The target is a CMP/dCMP-type deaminase domain-containing protein from Gammaproteobacteria.

Target sequence: MMHTTIPLPDWLETLNRQSAPFASTRDAMAFVLAAASHNSGDGGGPFAAAVLDANLNLVAVGVNRVVAAQGSILHAEMVALLLAQQRLGSHDLASHGHFTLVTSCAPCAMCLGAIPFSGVQRVVCGARGEDAEAIGFDEGDKPDSWAQKLIDRGIAVELDVARDSAVAVLAEYRERGGVVY

Starting nanobody binder, numbered sequentially along its chain: QVQLQESGGGLVQAGDSLRLSCAASGRLLLVKYLGWFRQAPGKEREFVAGISVDDGSTHYADFVKGRFTISRDNVKNTVYLQMNSLKPEDTAVYYCAASYLLLLPRSEAAYLYWGQGTQVTVSS

All structures and outcomes here are computed predictions, with no experimental confirmation.

Can you tell whether changing the binder with Leu102Arg, Leu103Gly and Ala109Glu affects how it binds?

Result: It seems to: predicted binding weakens greatly. In the starting CDR3 loop, both leucines rest against the target's Glu172 and Arg176, and Ala109 touches its Asp164. The variant cannot be placed reliably on the target, so its contacts cannot show which change is responsible.

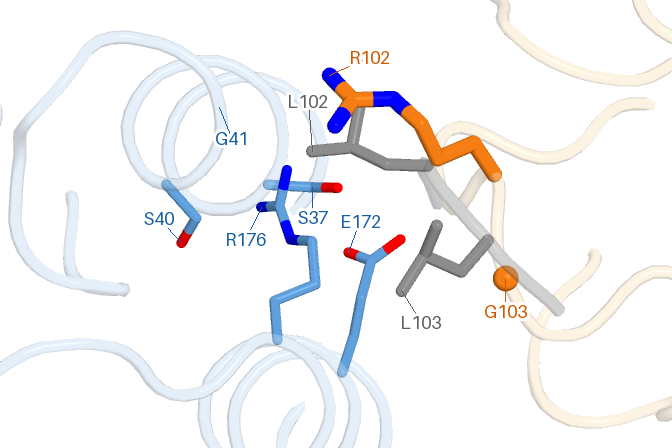
Leu102Arg and Leu103Gly are shown with old side chains gray, new ones orange, and target residues, including Glu172 and Arg176, blue. The close-ups each come from a single predicted structure, whose polar contacts are dashed; some don't hold up in repeat predictions, and the text doesn't count them.

Do Val53Trp, Leu102Arg and Ala109Glu reduce the starting design's binding?

Result: Yes, they reduce predicted binding. Position 53 in CDR2 makes no lasting contact either way, and Glu109 keeps alanine's contacts. Arg102 retains a backbone hydrogen bond to the target's Glu172 but loses leucine's packing, a plausible cause that this variant does not isolate.

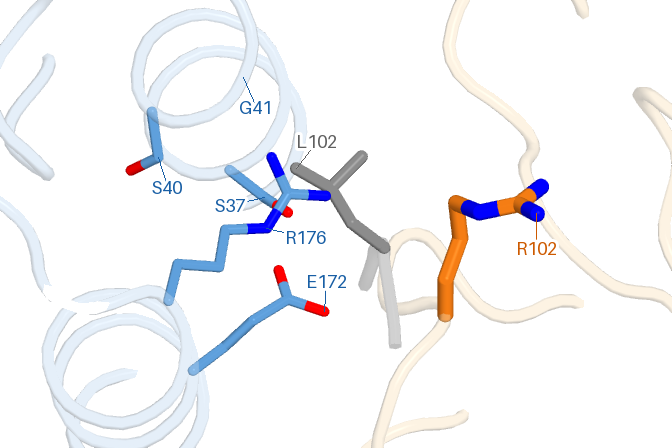
Leu102Arg is shown beside the target's Glu172 and Arg176.

Is Pro105Arg expected to increase the starting design's affinity?

Result: Yes, an increase is expected. Proline at this CDR3 position has no steady partner, whereas arginine's long, positive side chain forms a salt bridge with the target's Glu175. That pairing probably explains the gain, and this variant becomes the best design so far.

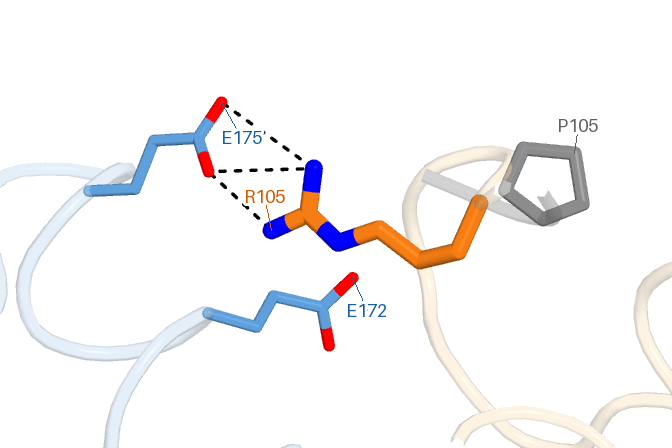
Pro105Arg is shown with the target's Glu172 and Glu175.

Does adding Tyr100Ser improve binding, or is it a liability?

Result: It is a predicted liability. Tyr100 in CDR3 lies against the target's Leu33, Ala34, Ser37 and Val169 and hydrogen-bonds to its Ser165 backbone. The much smaller serine reaches only the target's Ser37 and His38, and the binder sits differently. Losing the ring's broad contact may be the cost here.

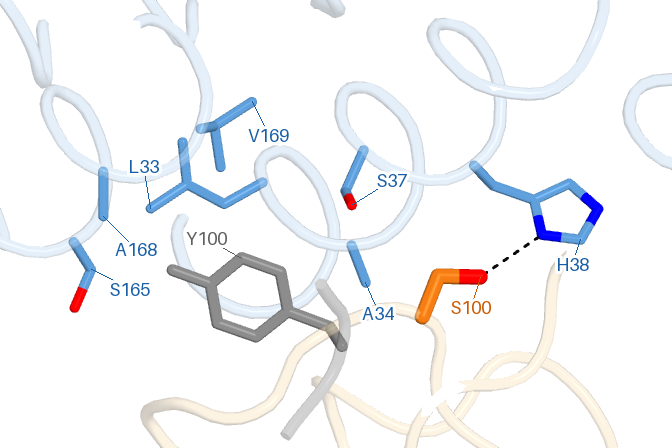
Tyr100Ser is shown among the target's Leu33, Ala34, Ser37, His38 and Val169.

Does Leu102Arg alone leave the binding of the best design so far intact?

Result: No, it impairs modelled binding. The backbone hydrogen bond survives, but packing against the target's Glu172 and Arg176 gives way to contact with its Gly41. The new positive charge also sits near the target's Arg176, so repulsion may compound the lost packing.

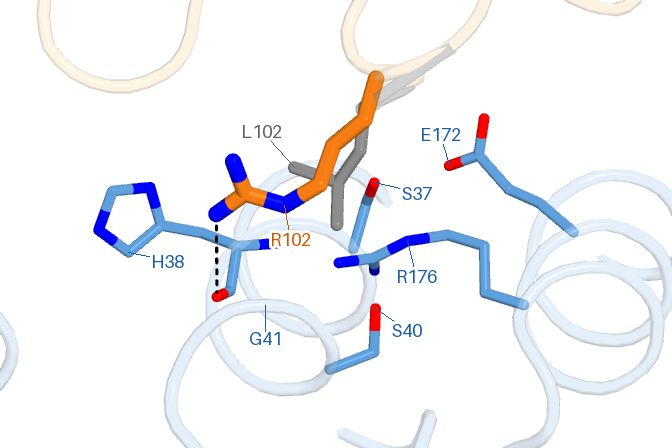
Leu102Arg is shown with the target's Gly41, Glu172 and Arg176.

Can you tell whether Tyr100Ile, Arg105Asn and Tyr113Met, all in CDR3, affect binding?

Result: They seem to: predicted binding weakens sharply. Ile100 keeps only the target's Ala34 and Ser37 as partners, neutral Asn105 loses the salt bridge, and Met113 gives up tyrosine's contact with the target's Ala30. Any of these losses could contribute.

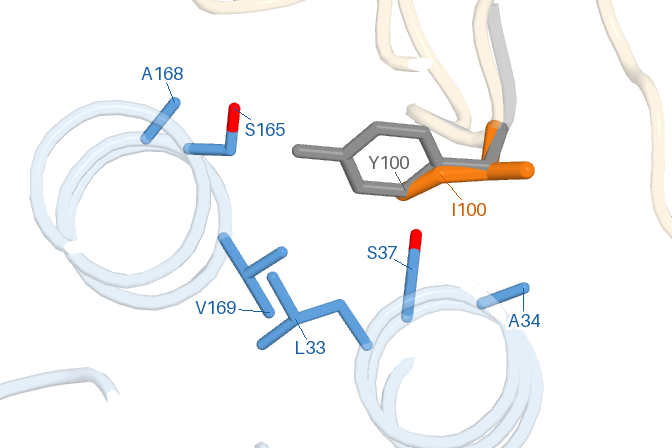
Tyr100Ile is shown with the target's Leu33, Ala34, Ser37 and Val169.

Does Leu102Glu reduce binding to the target?

Result: Yes, it greatly reduces computed binding. Glutamate gains a salt bridge with the target's Arg176 but loses leucine's packing, while the binder's Tyr100 loses several contacts. New packing by the binder's Leu104 apparently does not compensate. Since both charges fare worse at position 102, nonpolar packing probably matters more there than charge pairing.

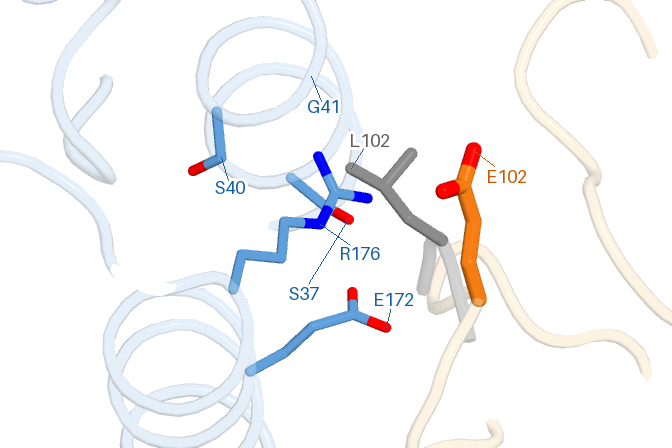
Leu102Glu is shown beside the target's Glu172 and Arg176.

Are Arg27Leu and Leu104Phe expected to increase affinity?

Result: Yes, an increase is expected. Arg27 in CDR1 touches the target's Phe22 and hydrogen-bonds to its Ala20 backbone. Leucine instead settles against the target's Leu15, Gln18 and Phe31, a largely nonpolar patch, and the binder's Leu29 gains packing nearby. Position 104 makes no steady contact before or after, so Leu27 is the likelier contributor, though it is not tested alone. Both changes join Arg105 in the best design so far.

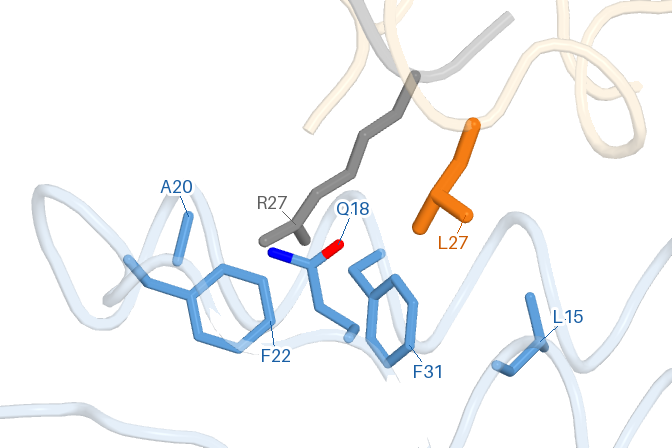
Arg27Leu is shown among the target's Leu15, Gln18, Ala20, Phe22 and Phe31.

Does Leu101Met improve binding, or is it a liability?

Result: It is a large predicted liability. Both side chains at this CDR3 position touch the target's Ala168, Val169 and Glu172, so the local contacts do not explain the drop. Elsewhere, the binder's Leu29, Leu30 and Leu102 lose some packing while its Phe104 gains some, suggesting a wider shift in fit.

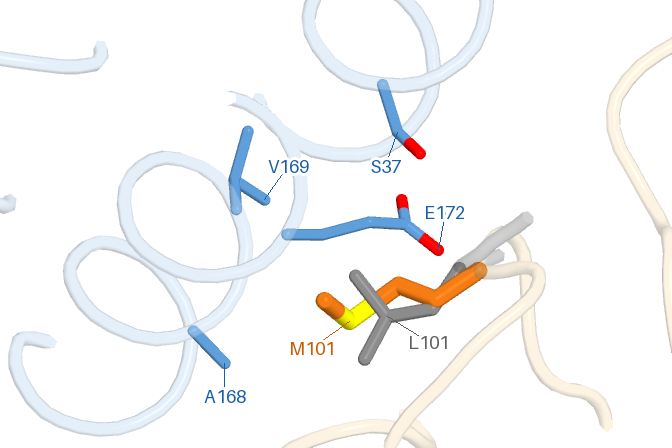
Leu101Met is shown with the target's Ala168, Val169 and Glu172.

Do Tyr100Ser, Leu101Met and Ala109Glu together leave binding intact?

Result: Yes, and predicted binding improves greatly. Ser100 touches only the target's Ala34, Met101 keeps its Ala168 and Glu172 but loses its Val169, and Glu109 adds packing against its Asp164. The binder's Leu29 takes over from Lys32 in engaging the target's His38, and the binder's Leu112 gains contact with the target's Ala34.

Tyr100Ser and Leu101Met each fared worse alone, and the contacts do not fully explain the reversal. Perhaps a smaller residue at position 100 lets the loops settle differently in this combination. All three changes are carried forward, and none can take sole credit.

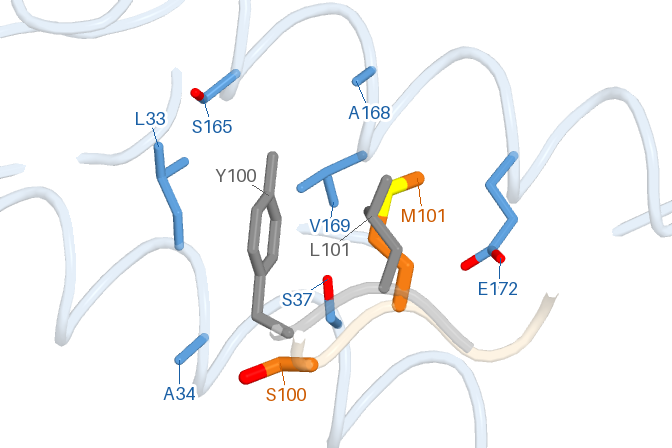
Tyr100Ser and Leu101Met are shown with the target's Ala34, Ala168, Val169 and Glu172.

Can you tell whether Arg105Lys and Glu109Lys affect how the best design so far binds?

Result: They seem to: modelled binding weakens. Arg105 now forms salt bridges with the target's Glu172 and Glu175, whereas Lys105 holds neither despite having the same charge. Lys109 keeps glutamate's contacts and adds the target's Ala168. The loss may therefore reflect arginine's reach and forked, hydrogen-bonding tip, though the changes are not separated.

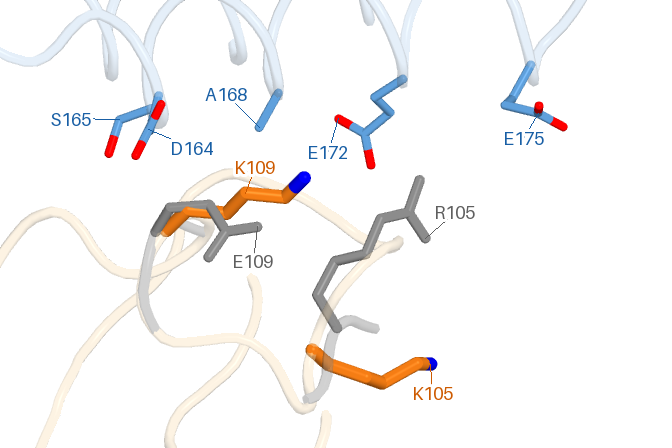
Arg105Lys and Glu109Lys are shown with the target's Asp164, Ala168, Glu172 and Glu175.

Does Leu102Glu reduce binding in the design that now carries Ser100 and Met101?

Result: Yes, it reduces predicted binding. Leucine here fits against the target's Ser40, Gly41, Glu172 and Arg176, while glutamate keeps only the backbone hydrogen bond. The binder's Leu103 and Arg105 also lose contacts, suggesting that Leu102 helps position its neighbors.

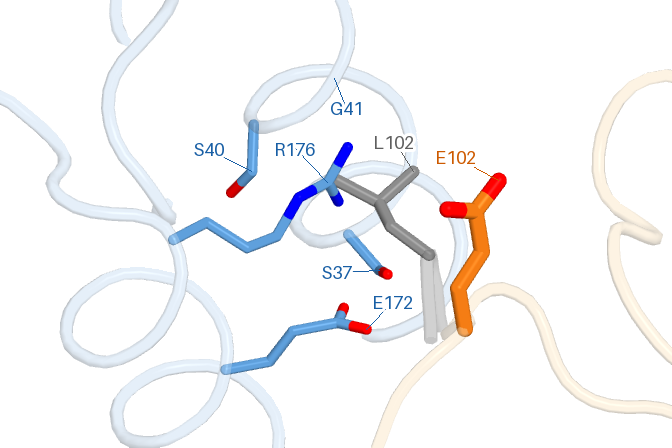
Leu102Glu is shown among the target's Ser40, Gly41, Glu172 and Arg176.

Are Leu29Thr, Ser100Leu and Leu112His expected to increase affinity?

Result: No; a large decrease is expected. Beforehand, Leu29 touches the target's Thr14, Leu15 and His38, Leu112 covers its Ala30, Leu33 and Ala34, and Ser100 also meets that Ala34. Two more polar residues and added bulk at position 100 could disrupt this fit, but the variant has no dependable bound arrangement to inspect.

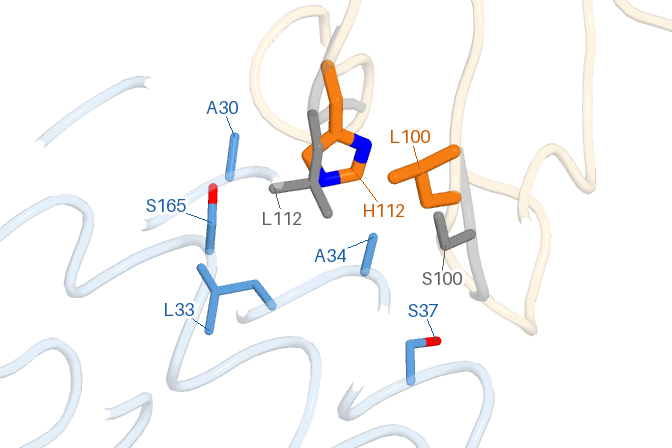
Ser100Leu and Leu112His are shown with the target's Ala30, Leu33 and Ala34.

Do Met101Gly, Leu102Phe and Leu103Thr improve binding, or are they a liability?

Result: They are a large predicted liability. Gly101 only grazes the target, Phe102 shifts toward the target's His38, and Thr103 trades leucine's packing for another hydrogen bond to the target's Glu172. All three positions stop packing against that glutamate, which plausibly outweighs the added bond.

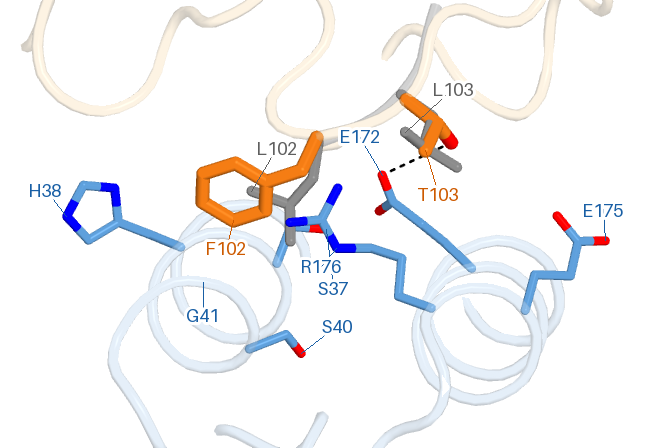
Leu102Phe and Leu103Thr are shown with the target's His38, Gly41, Glu172 and Arg176.

Do Met101Trp and Glu109Thr leave binding intact?

Result: No, they severely impair computed binding. Tryptophan touches the same target residues as methionine, while Thr109 keeps its backbone hydrogen bond but loses the target's Asp164. The binder's Leu112 also loses the target's Ala30. Either the bulky ring or the shorter threonine could disturb the fit.

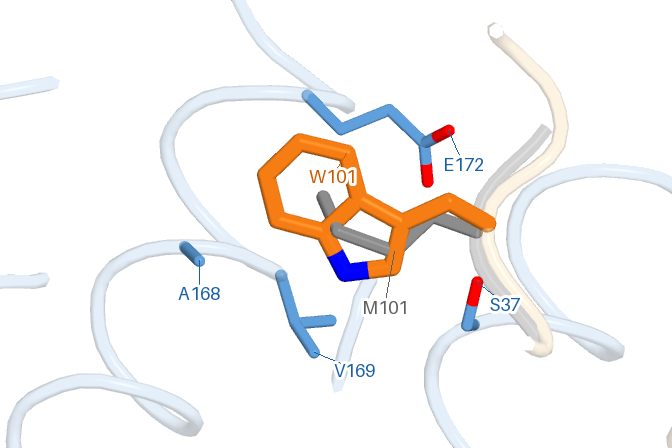
Met101Trp is shown with the target's Ala168, Val169 and Glu172.

The best design overall carries Arg27Leu, Tyr100Ser, Leu101Met, Leu104Phe, Pro105Arg and Ala109Glu. It is predicted to bind far better than the starting nanobody, and its interface is modelled with confidence.

Final sequence: QVQLQESGGGLVQAGDSLRLSCAASGLLLLVKYLGWFRQAPGKEREFVAGISVDDGSTHYADFVKGRFTISRDNVKNTVYLQMNSLKPEDTAVYYCAASSMLLFRRSEEAYLYWGQGTQVTVSS

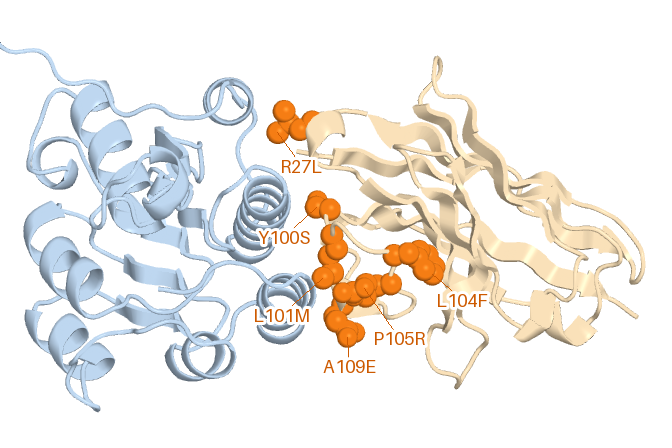
The final complex is shown with the target pale blue, the binder pale orange, and side chains that differ from the start as orange spheres.

Against this target, the predictions favor nonpolar packing from two binder loops. In CDR1, leucines at 27, 29 and 30 cover the area around the target's Leu15, Phe31 and His38. In CDR3, Leu112 covers the target's Ala30, Leu33 and Ala34, while leucines at 102 and 103 lie along its Glu172 and Arg176, their backbones hydrogen-bonded to that glutamate. Arginine at 105 adds salt bridges to the target's Glu172 and Glu175. The binder's small Ser100, flexible Met101 and Glu109 are favored as a set.

The predictions argue against either charge at position 102, even when a salt bridge is available, and against introducing Ser100 or Met101 alone. They also disfavor combinations that replace Arg105, put glycine or tryptophan at 101, or exchange the leucines at 29, 103 or 112 for smaller or more polar residues.